Interviewer: What is the starting design, and how does it sit on its target?

The target is a DNA breaking-rejoining protein from Enterobacteriaceae: MILGVYTPDELDDRREEREVNPAPAQHVSLADISGDNVTTTQTAQESAHNIDALADDFRDRIEAAQDVDSAKALRADIETMKATLGSALFTELKNKAVKRYYLVDARNKVEAAINSLPPSDEPDAAARFAEVERVLASSKRHLGDELHGQFSITLADMKPEYVD

The starting design is an 84-residue minibinder: SEERRRIEARIRELIKELASAIEKGKSKEDINDIIEEIIELLAKVLSKELFLQFESVLSKVDGIDSTMIDMVKWLKEDVEEANQ

In silico complex, binder last:
Amino acid sequence: MILGVYTPDELDDRREEREVNPAPAQHVSLADISGDNVTTTQTAQESAHNIDALADDFRDRIEAAQDVDSAKALRADIETMKATLGSALFTELKNKAVKRYYLVDARNKVEAAINSLPPSDEPDAAARFAEVERVLASSKRHLGDELHGQFSITLADMKPEYVD
Amino acid sequence: SEERRRIEARIRELIKELASAIEKGKSKEDINDIIEEIIELLAKVLSKELFLQFESVLSKVDGIDSTMIDMVKWLKEDVEEANQ
Repeated sequence: MILGVYTPDELDDRREEREVNPAPAQHVSLADISGDNVTTTQTAQESAHNIDALADDFRDRIEAAQDVDSAKALRADIETMKATLGSALFTELKNKAVKRYYLVDARNKVEAAINSLPPSDEPDAAARFAEVERVLASSKRHLGDELHGQFSITLADMKPEYVD
Repeated sequence: SEERRRIEARIRELIKELASAIEKGKSKEDINDIIEEIIELLAKVLSKELFLQFESVLSKVDGIDSTMIDMVKWLKEDVEEANQ
């Protein structure tokens, strides 16, 4: 009846003499809850659907992230939802956000390296191209085979201009 | 278990290589490559002892970029969780 310990929504449990708990809107009587088994079942199914929808939303946002700040923010958001998601979903989503962070960081570094190449007729152009090749090679662990392969083709197409 | 010991041995080698690269004044890119390989392998074994050794050597590196700082911070959290 009285859930009456005013836990601080502020979470400061030093019992200062000033009590500022707005009484949370106390909800309806327990009789309403116990009287409807169908409603209880429907509410549990709605909560499971909502959690699954939340997880799917995170999965989509992770795959859409195109910069490290977006992936980092998603990881932070997932951390705040740990209790809501439960252990299995939380671990999956956290690991996916971190993996996305690594992938996007590596991709952006390779792209930046390619875009910083001087014109092919500059004296150091071949050395600069070799540096880009090293950046790509060191990025393979985070890019994966497909994206690494795409960059490898790009560099292979450019190489005769720079090395010859 | 044998794979774990092989990974731990590789991490020890890389920590020594990192310390040597710092002492020799190797390029930022060479040092970052070593750091990233250590992070990847430590994520597989989550050894507190090896992480503390890594952190000690890492403290000597100047100019670690922000993404590397994030990666090390997250690794530390995972190590601490696994060793509670």

Designer: All the structures and effects here are computed predictions, untested by experiment. The binder's helix 4 lays T67, D70, M71 and W74 around target Y101, while binder D70, E77 and D78 form salt bridges with target K72, R75 and K94, respectively. D65, in the preceding loop, pairs with target K109. From the binder's helix 2, E36 and E40 both reach target R141.

Interviewer: What does E29V do in the binder's helix 2?

Designer: Its predicted effect is strongly positive, and the variant becomes the incumbent, the design that further edits build on. The glutamate has no stable partner, whereas valine rests against target V135. Binder M71 also gains contact with target D105. A small nonpolar side chain probably helps by covering exposed hydrophobic surface.

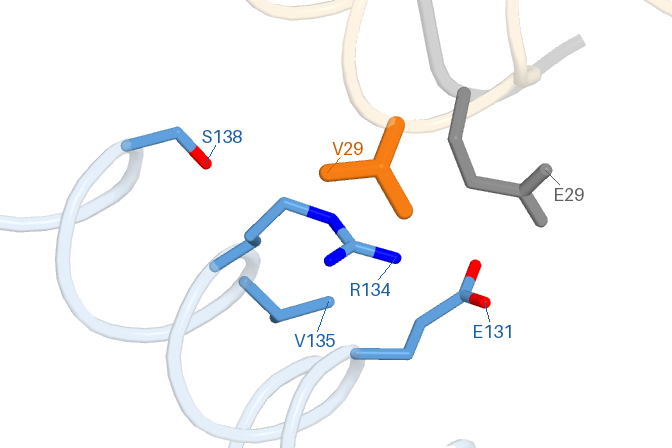
E29V with target E131, R134, V135 and S138, showing the old side chain in gray, the new in orange and target residues in blue. Only one of the repeated predictions is pictured each time, with dashes for its possible hydrogen bonds; the text goes by what most predictions agree on, which may be fewer bonds.

Interviewer: And W74M, in helix 4?

Designer: The predicted effect is strongly negative. Tryptophan lies against target K72, R75, V98 and Y101, and with methionine the binder cannot be placed reliably. A slim, flexible chain probably cannot replace that broad ring.

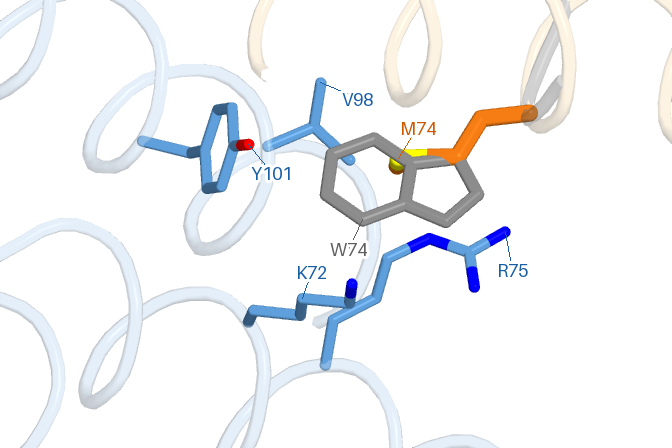
W74M overlaid on the incumbent's pose, with target K72, R75, V98 and Y101.

Interviewer: How does D78V fare, a turn further along?

Designer: It has a large negative predicted effect. The salt bridge to target K94 goes, and no dependable binding arrangement emerges. The lost charge may be responsible, along with valine's modest preference for helices.

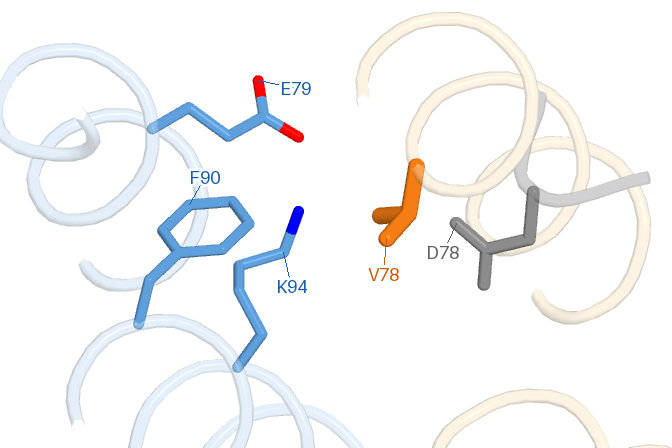
D78V beside target E79, F90 and K94.

Interviewer: What about V29T together with W74I?

Designer: The prediction is strongly negative, with the binder's placement uncertain. Threonine adds polarity where valine meets target V135, and isoleucine removes the ring beside target V98 and Y101. The W74M result makes the second edit a suspect, but this variant does not separate them.

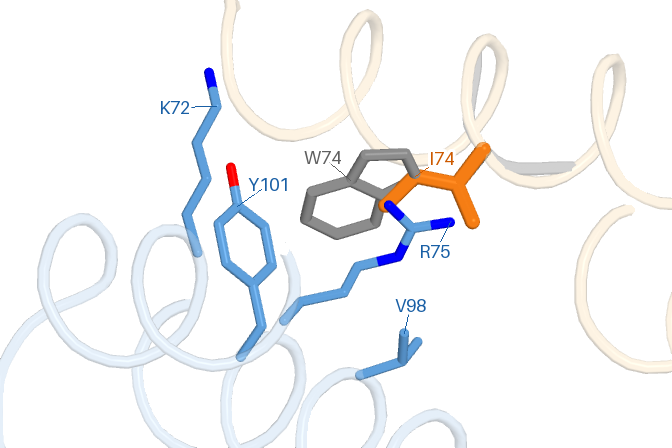
W74I superimposed on the incumbent's pose, among target K72, R75, V98 and Y101.

Interviewer: What happens with S66D and T67F, at the start of helix 4?

Designer: Their predicted effect is strongly negative. Binder S66 only grazes target Y101, but T67 nestles against target V68, Y101 and D105 and hydrogen-bonds to D105 and K109. The variant has no trustworthy pose. Phenylalanine's bulk and missing hydroxyl could explain that, as could the added charge next door.

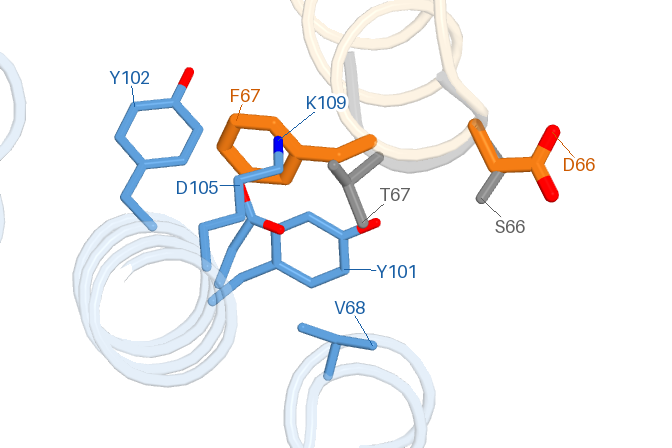
S66D and T67F laid onto the incumbent's pose, near target V68, Y101, D105 and K109.

Interviewer: And D78P?

Designer: Strongly negative in the prediction. Proline makes no lasting target contact and may distort helix 4. Both replacements here remove the pairing with target K94, which suggests that the carboxylate matters.

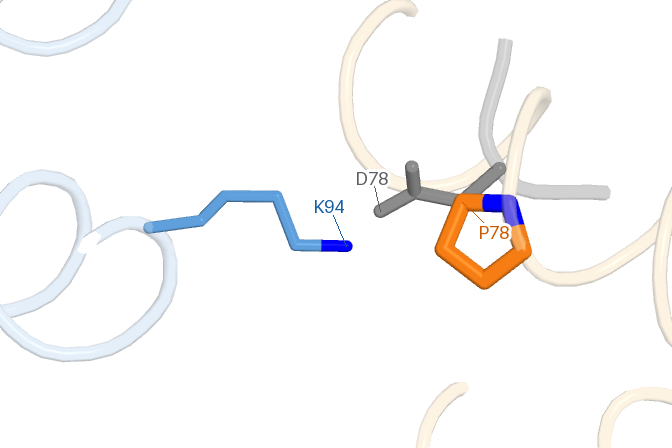
D78P next to target K94.

Interviewer: What does D33I do in helix 2?

Designer: The predicted effect is positive, so D33I joins E29V in the incumbent. Aspartate touches target S138 and pairs with R141. Isoleucine gives up that salt bridge, keeps S138 and adds contact with target R134, plausibly along the arginine's nonpolar stem. Binder E36 also gains a salt bridge to target K109.

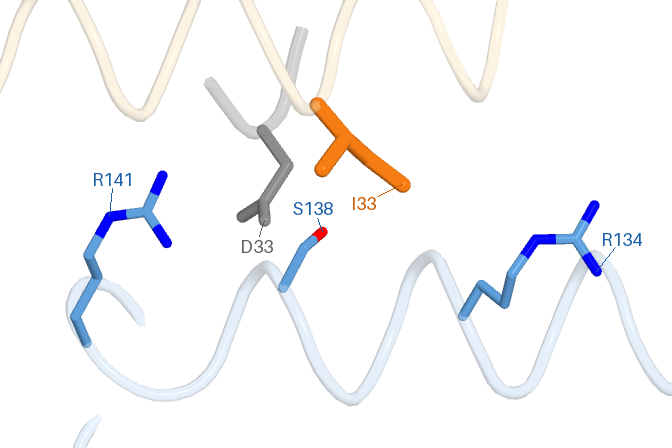
D33I with target R134, S138 and R141.

Interviewer: How about E77P, in helix 4?

Designer: That edit comes out negative in the prediction. Glutamate pairs with target R75, despite lying near the like-charged target E79. Proline holds neither, the binder shifts, and its M71 loses target D105. Both the missing bridge and a strained helix could contribute.

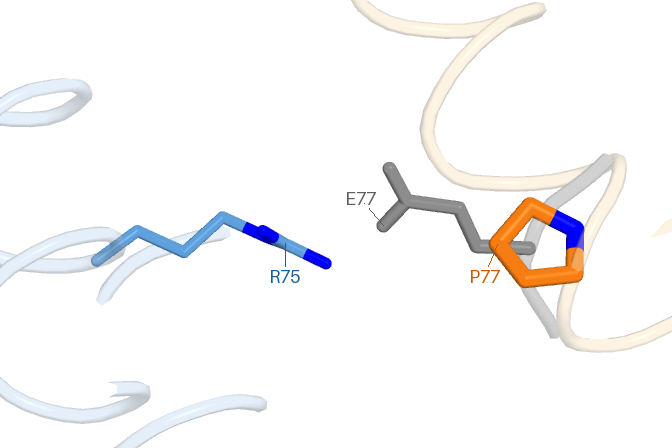
E77P beside target R75.

Interviewer: What follows from V29R?

Designer: A strongly negative predicted effect. In the incumbent, valine fits against target E131 and V135. Arginine forms a salt bridge with E131, but loses V135 and brings its charge close to target R134. The new pairing apparently cannot repay the lost packing and added repulsion.

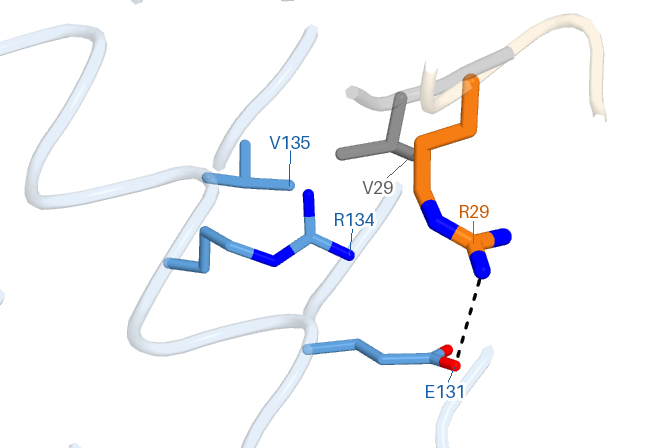
V29R among target E131, R134 and V135.

Interviewer: And E36D with E40Y, both in helix 2?

Designer: Together they have a positive predicted effect, and both enter the incumbent. Binder E36 pairs with target K109 but sits near the acidic D105. The shorter aspartate instead pairs with target R141, and touches and hydrogen-bonds to H142. Tyrosine at binder position 40 gives up the salt bridge to R141 while still lying against it. Binder E37 and I39 also gain contacts with target R141 and Y102, respectively. Helix 2 seems to fit more closely, though neither edit can take the credit alone.

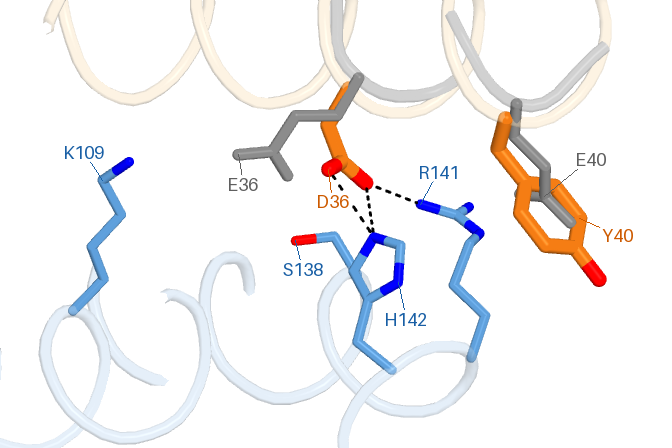
E36D and E40Y with target K109, S138, R141 and H142.

Interviewer: What does E13K do in helix 1?

Designer: The predicted effect is essentially neutral, and the incumbent stays. Neither side chain engages the target consistently, which probably explains why reversing the charge matters so little.

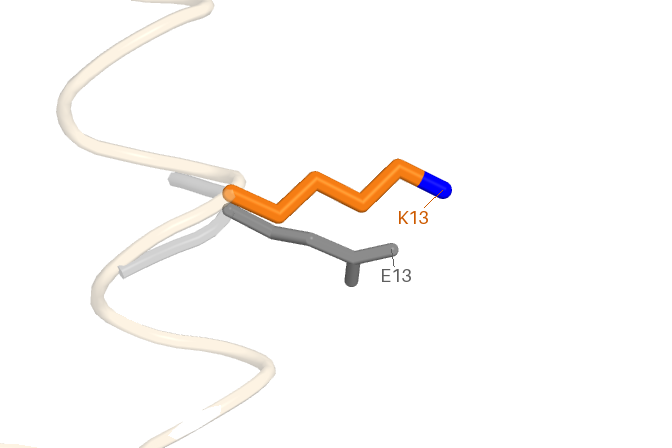
E13K, with no target residue near enough to be drawn.

Interviewer: How do D30P and W74S fare together?

Designer: The prediction is strongly negative, leaving no reliable pose. Binder D30 pairs with target R134, though it lies near the acidic E131. Proline removes that charge and may disturb helix 2, while serine leaves most of tryptophan's space empty. Either could do the damage.

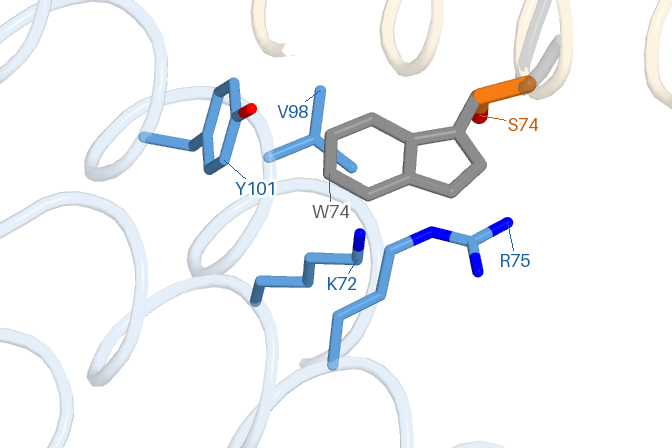
W74S overlaid on the incumbent's pose, with target K72, R75, V98 and Y101.

Interviewer: What about T67R with E77W?

Designer: Their predicted effect is large and negative. Arginine keeps target Y101 and forms a salt bridge with D105, but loses threonine's contact with V68 and hydrogen bond to K109. Tryptophan leans on target R75 without pairing with its charge. The binder moves: its E37 switches to a salt bridge with target R141, while its D36 and I39 lose their packing against target H142 and Y102. The extra bulk may unseat the interface, but each edit's share is unknown.

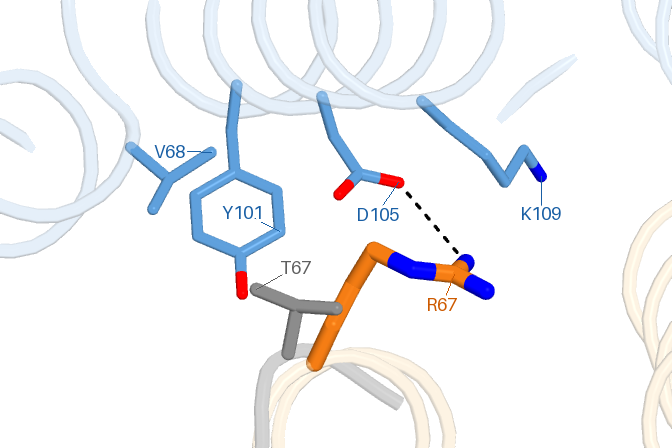
T67R near target V68, Y101, D105 and K109.

Interviewer: And D70A combined with E77D?

Designer: The predicted effect is negative. Binder D70 has a salt bridge to target K72 and a hydrogen bond to Y101, whereas alanine merely brushes them. Aspartate at binder position 77 keeps the charge but seems too short to hold target R75. Binder E37 and I39 also lose target R141 and Y102. Either edit could be responsible.

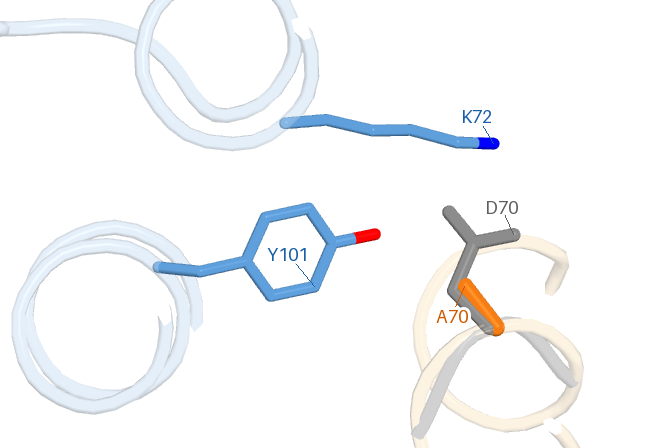
D70A beside target K72 and Y101.

Interviewer: What does W74D do?

Designer: It is strongly negative in the prediction. Aspartate pairs with target R75 and hydrogen-bonds to Y102, but the ring's broad contact disappears. The binder settles differently, gaining some contacts, such as its V29 with target V135, while its D36, E37 and I39 lose their packing. Polar links appear to be a poor substitute for the buried ring.

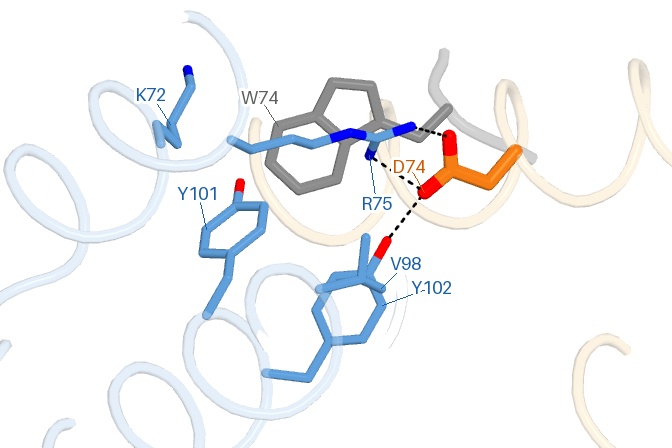
W74D with target K72, R75, V98, Y101 and Y102.

Interviewer: Which design comes out best overall?

Designer: The one carrying E29V, D33I, E36D and E40Y. Their combined predicted effect relative to the start is strongly positive, and the interface is modelled with confidence.

Its sequence is: SEERRRIEARIRELIKELASAIEKGKSKVDINIIIDEIIYLLAKVLSKELFLQFESVLSKVDGIDSTMIDMVKWLKEDVEEANQ

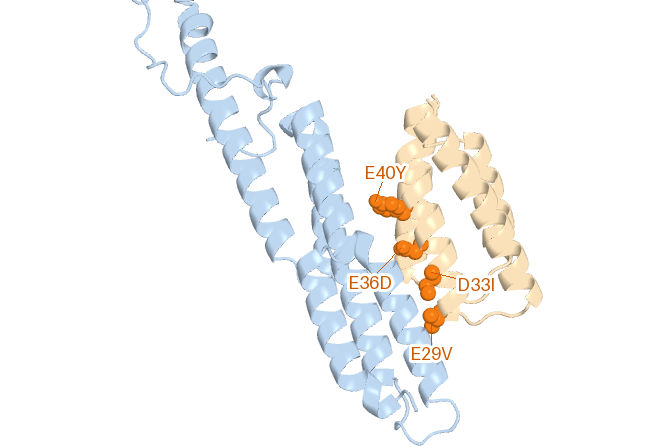
The whole final complex, with the target in pale blue, the binder in pale orange and side chains that differ from the start as orange spheres.

Interviewer: So what does this target want from a binder?

Designer: On binder helix 4, the predictions favor tryptophan at 74, against target K72, R75, V98 and Y101, and aspartate at 78, facing target K94. They also support a small hydrogen-bonding threonine at 67, aspartate at 70 and glutamate's reach at 77, though that evidence comes mostly from paired edits.

On binder helix 2, they favor nonpolar valine at 29 and isoleucine at 33, along the target stretch from E131 to S138, plus the combination of aspartate at 36 and tyrosine at 40 around target R141 and H142. They argue against shrinking residue 74, placing arginine at 29, putting proline in the contacting helices, or trading a snug nonpolar contact for a salt bridge.